Researcher: The target is AlkB homolog 7: MGWEWLLRARGSSGGRVSWGWGQGAIHGFRETEIAQWSEESREILQRVRDEAFPPGMSQLSLVHVLDLDKSGYIKPHIDSVKFCGCTIAGLSLLSSSVMRLVSEQNPEDWMDLLLPRRSLYILRGPARYEFTHEILKDEESFFDGQKIPRERRISVICRNLPILPAPT

The starting minibinder is: MSREYRVVVEDADGDEREYVYGDDDDPSEPYVILINFDDRVRVNVPLNASDGEILRVYANDELLVQLRRRRR

Modelled complex:
């Protein structure tokens, strides 16, 4: 139980990270990017990276920590292709939440994910590039007709580097 | 350690077909992967539902994913 708190945002309150396009979509949060972790935390993060990234893939050493309070949510977005590669891996901690993916090309194509406490999600292919993703705010937080109350949620996001640099 | 998960596809007529996978089974081209960090159950969400179908993924008898495809 205590290991989830090892991964909380520290030393930063309400700050935005200069890395991603989706930061303006986030409400009710504390965030930081951290490259230096305790040995215990590094073991946890290594499991995330081992699940998400094949050997030889260039990974970002900075880990994005997002600490949402119970009023916090994330609006629909797609992470920037300039700053994030083909795979996004998020470890979702403390409470259950609902992640919704919606096709940009056809908004009637959508997917709801129940993210229980201590779940890891990995987004690739169309889910990474063609679907927006969001964390539903409390008023909308239902999964299969059942209320999933928003509570404090820590997410820890590991990313790989883009293969093609942004030419512009 | 490893656990089964079920993928149930409901077609537009309401008929269901079911697929059962273990950790070594991988549906073609999963775009979303969910992992329970405590028991290491891995769910590979397939995107093989056609327009007008609903796809549901269950692990440990818990519904984790609902995907809806719009009929065009």
């Amino acid at each position: 139980m205590g290991w989830e708190w090892l991964l909380r945002a520290r030393g930063s309150s309400g700050g935005r990270v200069s890395w991603g396009w989706g930061q303006g979509a986030i409400h009710g949060f504390r965030e930081t990017e951290i490259a230096q972790w305790s040995e215990e935390s590094r073991e946890i993060l290594q499991r995330v990276r081992d699940e998400a990234f094949p050997p030889g893939m260039s990974q970002l050493s900075l880990v994005h920590v997002l600490d949402l309070d119970k009023s916090g949510y994330i609006k629909p977005h797609i992470d920037s292709v300039k700053f994030c590669g083909c795979t996004i891996a998020g470890l979702s901690l403390l409470s259950s939440s609902v992640m919704r993916l919606v096709s940009e090309q056809n908004p009637e194509d959508w997917m709801d994910l129940l993210l229980p406490r201590r779940s890891l999600y990995i987004l690739r292919g169309p889910a990474r590039y063609e679907f927006t993703h969001e964390i539903l705010k409390d008023e909308e937080s239902f999964f299969d007709g059942q209320k999933i109350p928003r509570e404090r949620r820590i997410s820890v996001i590991c990313r790989n580097l883009p293969i093609l640099p942004a030419p512009t | 350690m490893s656990r089964e998960y079920r993928v149930v596809v409901e077609d537009a007529d309401g008929d269901e077909r079911e697929y059962v996978y273990g950790d070594d089974d991988d549906p073609s081209e999963p775009y979303v992967i969910l992992i329970n960090f405590d028991d290491r159950v891995r769910v590979n969400v397939p995107l093989n539902a056609s327009d007008g179908e609903i796809l549901r993924v269950y692990a440990n008898d818990e519904l984790l994913v609902q995907l809806r495809r719009r009929r065009r």

Modeller: Every structure and binding outcome here is computed, not measured.

Researcher: Would a binder with arginine in place of Glu62 and phenylalanine in place of Leu67 bind more weakly or more strongly?

Modeller: More strongly, the predictions say, so it becomes the baseline. Leu67 touches only target Met111, while the larger ring also reaches Asp109, Trp110 and Phe131. Position 62 stays marginal, so the ring is the likelier cause, though neither substitution is tested alone.

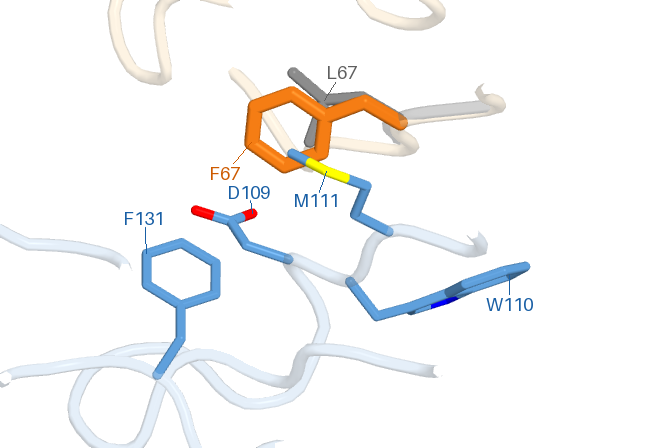
Phenylalanine in place of Leu67 near target Trp110, Met111 and Phe131, with the old side chain gray, the new orange and target residues blue. Only one of the repeated predictions is pictured each time, with dashes for its possible hydrogen bonds; the description keeps to bonds found in a majority of the models.

Researcher: Do glutamate in place of Leu34 and phenylalanine in place of Leu63 favour binding?

Modeller: They strongly disfavour predicted binding. In the baseline, Leu34 rests against target Leu113 and Tyr121, and Leu63 against Phe143 and Asp144. Burying a charge at 34 could be costly, but the variant has no reliable placement to show this.

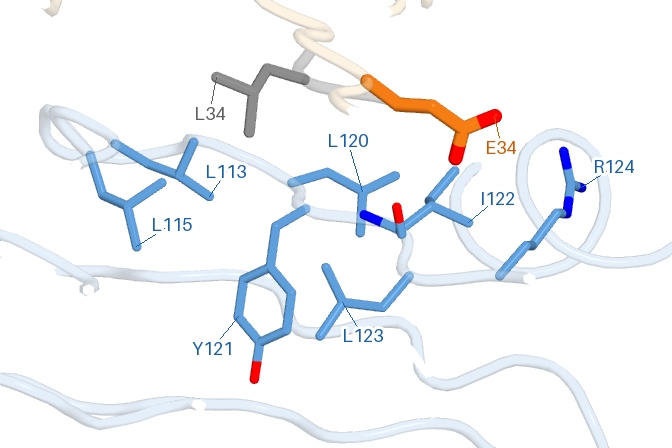
Glutamate in place of Leu34, overlaid on the baseline pose near target Leu113 and Tyr121.

Researcher: How do aspartate in place of Tyr31 and valine in place of Ile33 affect recognition?

Modeller: Predicted recognition looks essentially the same, so the baseline stays. Aspartate gives up the ring's packing on target Arg124, Gly125 and Pro126, while valine still touches Ile122. Both keep their backbone hydrogen bonds, which may matter more along this strand.

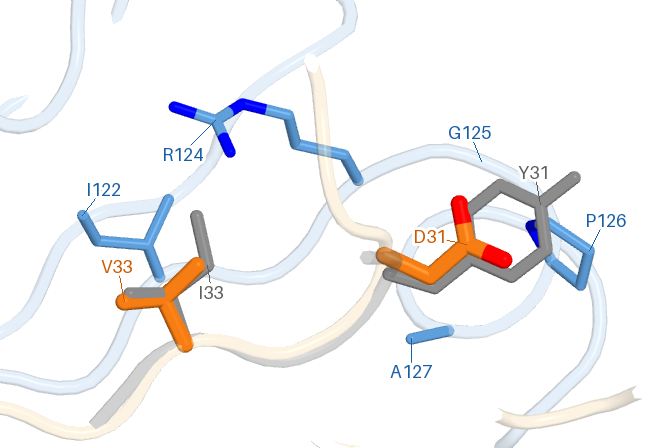
Aspartate in place of Tyr31 and valine in place of Ile33, near target Ile122, Arg124 and Pro126.

Researcher: Do alanine in place of Leu34 and lysine in place of Arg42 reduce the binder's hold?

Modeller: Yes, the modelled hold is greatly reduced. Lysine preserves the salt bridge to target Glu51, but alanine touches Leu120 instead of Leu113 and Tyr121, and binder Tyr31 loses its backbone bond to Arg124. I suspect the missing leucine bulk.

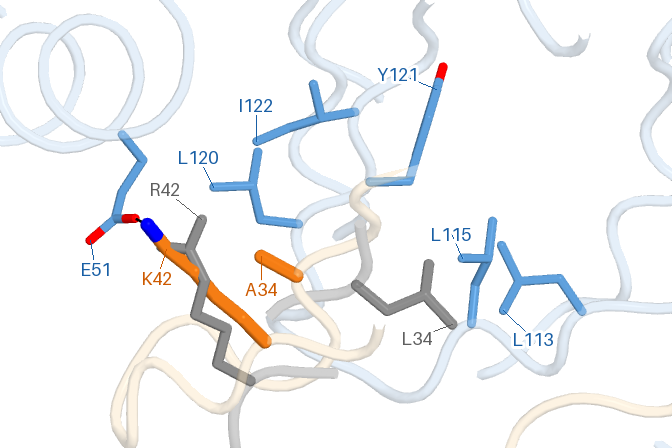
Alanine in place of Leu34 and lysine in place of Arg42, near target Glu51, Leu113 and Tyr121.

Researcher: What follows from histidine in place of Tyr31 and glutamate in place of Arg71?

Modeller: Predicted binding is about unchanged, and neither is kept. Histidine retains the backbone bond to target Arg124 and most of tyrosine's packing. Neither residue at 71 makes a lasting contact.

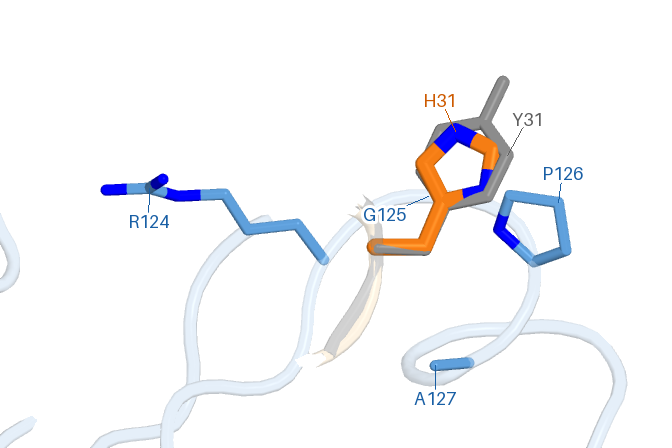
Histidine in place of Tyr31 near target Arg124 and Pro126.

Researcher: Would phenylalanine in place of Asn36, with valine in place of both Phe67 and Arg68, bind more weakly or more strongly?

Modeller: More weakly, most likely. Position 36 trades hydrogen bonds with target Arg117 and Ser119 for packing on Pro116 and Ser119. Val68 keeps its contacts with target Trp110, but Val67 reaches only Met111, plausibly too small to replace the ring.

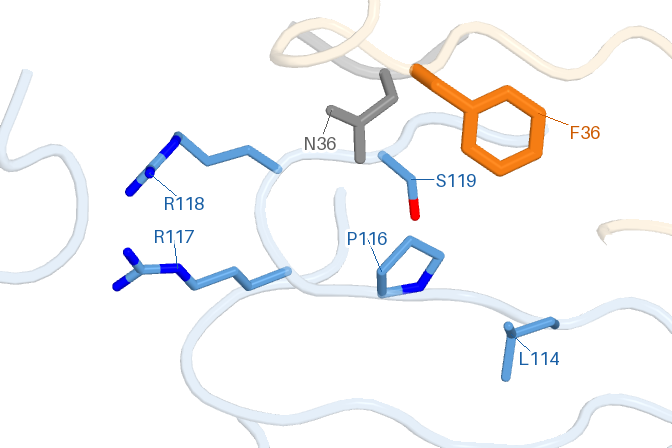
Phenylalanine in place of Asn36 near target Pro116, Arg117 and Ser119.

Researcher: Do tyrosine in place of Phe37, methionine in place of Leu63 and lysine in place of Arg69 favour binding?

Modeller: They favour it in the predictions, and all three enter the baseline. In its loop, Tyr37 keeps target Leu91, Leu120 and the backbone bond to Arg118, and packs against Arg118 instead of Trp3 and Arg47. Met63 still meets target Phe143 and Asp144, while Lys69 adds a salt bridge to Asp109. That pairing may help, but the credit cannot be divided.

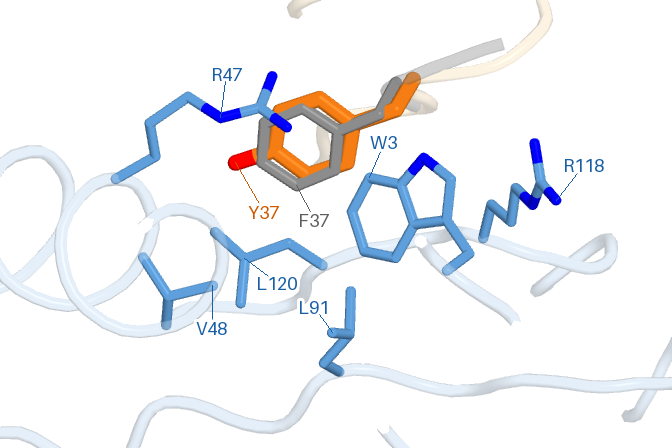
Tyrosine in place of Phe37 near target Leu91, Arg118 and Leu120.

Researcher: What do aspartate in place of Asn36 and glutamate in place of Ser50 do to recognition?

Modeller: Very little, as modelled, so the baseline stands. Aspartate loses the hydrogen bonds to target Arg117 and Ser119, suggesting they are dispensable. Loop position 50 has no steady contact either way.

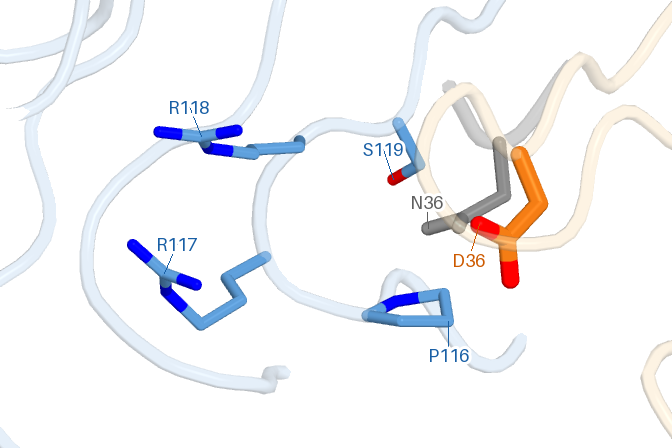
Aspartate in place of Asn36 near target Arg117 and Ser119.

Researcher: Do alanine in place of Ile33 and lysine in place of Val45 loosen the hold?

Modeller: Yes, the predicted hold is far weaker. Alanine retains both packing and backbone bonding with target Ile122, whereas lysine loses valine's contact with Met111. A charge probably suits that greasy surface poorly, though alanine could also destabilise the binder's strand.

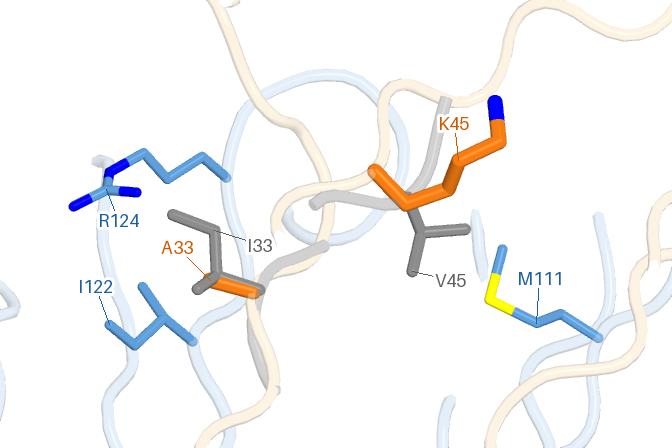
Alanine in place of Ile33 and lysine in place of Val45, near target Met111 and Ile122.

Researcher: What consequence do glutamate in place of Arg40, lysine in place of Gln66 and alanine in place of Arg70 have?

Modeller: Hardly any for computed binding, and none is adopted. Lys66 turns a hydrogen bond with target Asp144 into a salt bridge, but Ala70 loses Asn106 and binder Lys69 loses its bridge to Asp109. These may cancel. Position 40 remains without a steady partner.

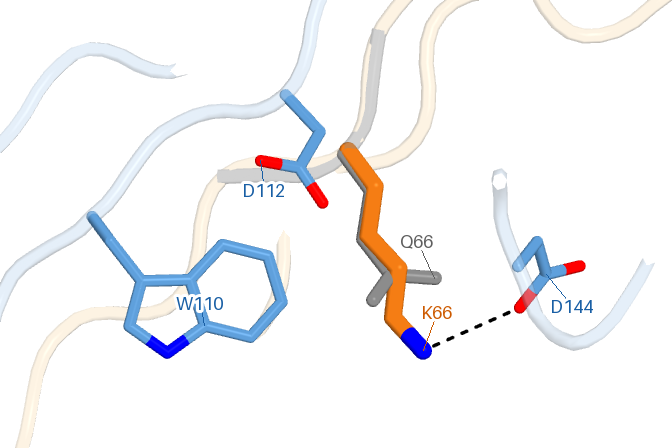
Lysine in place of Gln66 near target Trp110, Asp112 and Asp144.

Researcher: Would phenylalanine in place of Leu47, tryptophan in place of Arg62 and tyrosine in place of Arg71 weaken or strengthen binding?

Modeller: Weaken it sharply, by prediction. Loop residue Leu47 sits among target Met111, Pro126, Ala127 and Phe131, and the ring exchanges Pro126 for Leu101. Trp62 only grazes target Leu114, where arginine packed, and 71 stays peripheral. Binder Asn36 and Gln66 also lose hydrogen bonds. Crowding is possible, but the contacts don't explain so large a drop.

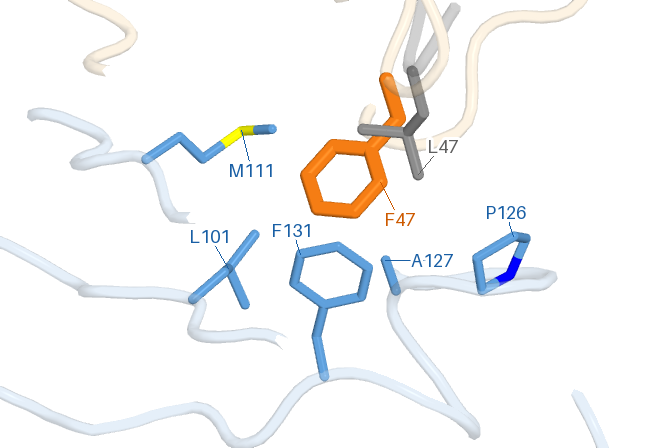
Phenylalanine in place of Leu47 among target Leu101, Met111, Pro126 and Phe131.

Researcher: Do alanine in place of Val32, serine in place of Arg68 and glutamine in place of Arg71 help or hinder binding?

Modeller: They hinder predicted binding. Val32 packs against target Met111, Leu113 and Leu123, a hydrophobic patch alanine scarcely reaches. That seems the likeliest cost, since Ser68 keeps its contacts with target Trp110 and Arg71 had little to lose.

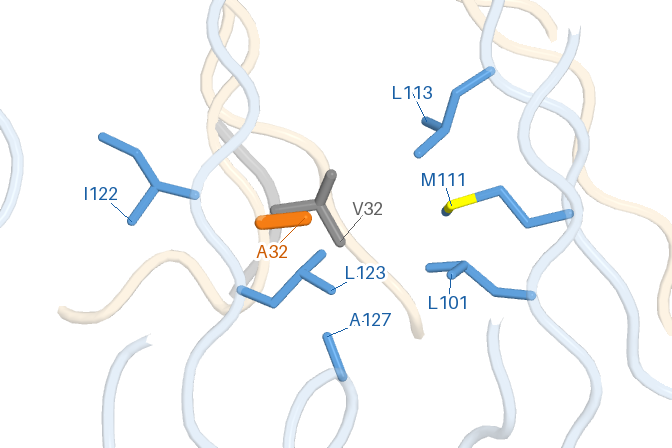
Alanine in place of Val32 near target Met111, Leu113 and Leu123.

Researcher: How does recognition respond to alanine in place of Asn36 and lysine in place of Arg71?

Modeller: It looks much the same in the models, leaving the baseline in place. The hydrogen bonds to target Arg117 and Ser119 again disappear, and 71 loses only a glancing touch on Glu108. Binder Leu34 also loses its Leu113 and Tyr121 contacts, so those alone may not explain its apparent importance.

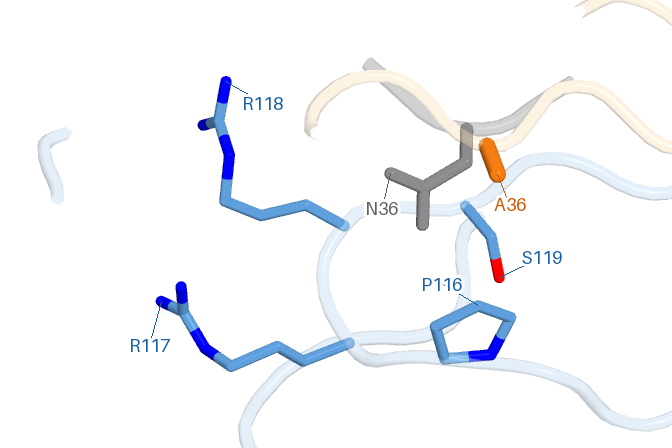
Alanine in place of Asn36 near target Pro116, Arg117 and Ser119.

Researcher: Does valine in place of Ile35, with glycine in place of both Leu64 and Arg70, reduce the hold?

Modeller: Yes, a large reduction is predicted. Val35 keeps target Leu120 but loses Glu51, Gly64 loses the backbone bond to Leu114, and Gly70 swaps contacts with Asn106, Glu108 and Asp109 for a backbone bond to Trp110. Glycine's flexibility may loosen the strand pairing.

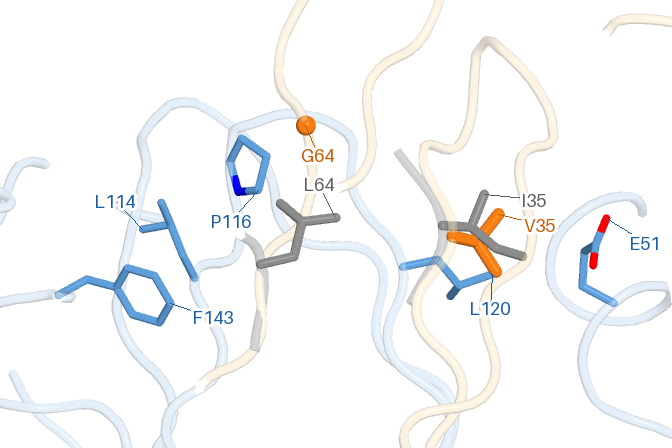
Valine in place of Ile35 and glycine in place of Leu64, near target Glu51, Leu114 and Leu120.

Researcher: What happens with leucine in place of Asn36 and tryptophan in place of both Asp38 and Val45?

Modeller: Predicted binding becomes far weaker, with no dependable bound arrangement. The variant removes Asp38's salt bridges to target Arg117 and Arg118 and puts a bulky ring where valine met Met111. Either could be responsible.

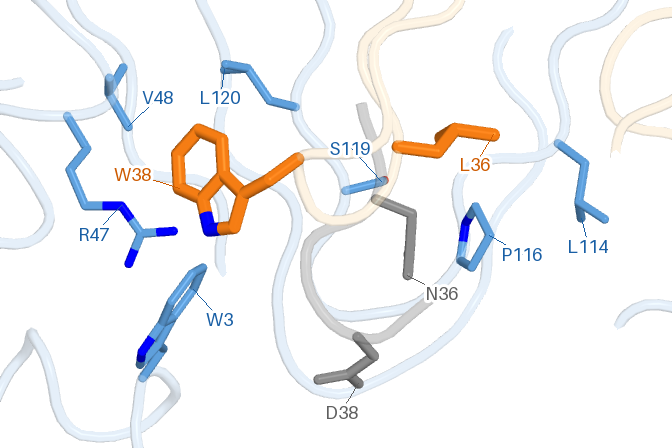
Leucine in place of Asn36 and tryptophan in place of Asp38, near target Arg47, Pro116 and Ser119.

Researcher: Would glutamine in place of Asn36 and isoleucine in place of Phe67 bind more weakly or more strongly?

Modeller: More weakly, most likely. Gln36 shifts its hydrogen bonding to the backbone of target Leu114, while Ile67 keeps Met111 but loses Trp110 and Phe131. Since 36 tolerates other substitutions, I suspect the lost ring.

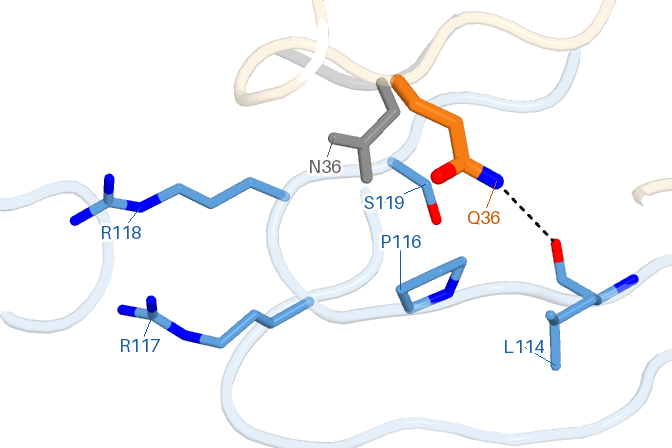
Glutamine in place of Asn36 near target Leu114, Pro116 and Ser119.

Researcher: Which design is best overall?

Modeller: The baseline from round seven, carrying Tyr37, Arg62, Met63, Phe67 and Lys69, is predicted to bind far better than the start, with a confidently modelled interface: MSREYRVVVEDADGDEREYVYGDDDDPSEPYVILINYDDRVRVNVPLNASDGEILRVYANDRMLVQFRKRRR

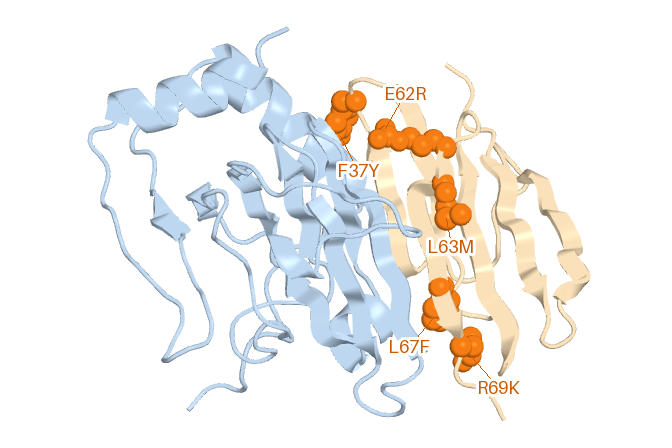
The final complex, with the target pale blue, the binder pale orange and side chains differing from the start as orange spheres.

Researcher: What does this target want from a binder?

Modeller: The predictions favour two stretches of backbone pairing: binder positions 31, 33, 35 and 37 along target Arg118 to Arg124, and 64, 66 and 68 along Trp110 to Leu114. Around target Met111, Leu113 and Phe131, they favour aliphatic side chains at binder 32, 34, 45 and 47 and an aromatic ring at 67. The best design also sets Tyr37 against target Leu91 and Leu120, and pairs Asp38, Arg42 and Lys69 with opposite charges. Binder positions 31, 36, 40, 50 and 71 look more permissive.

Because substitutions come in groups, individual preferences are inferred. The predictions argue against charge at 34 or 45, shrinking 32, 34 or 67, extra bulk at 38, 45 or 47, and glycine within the pairing strands.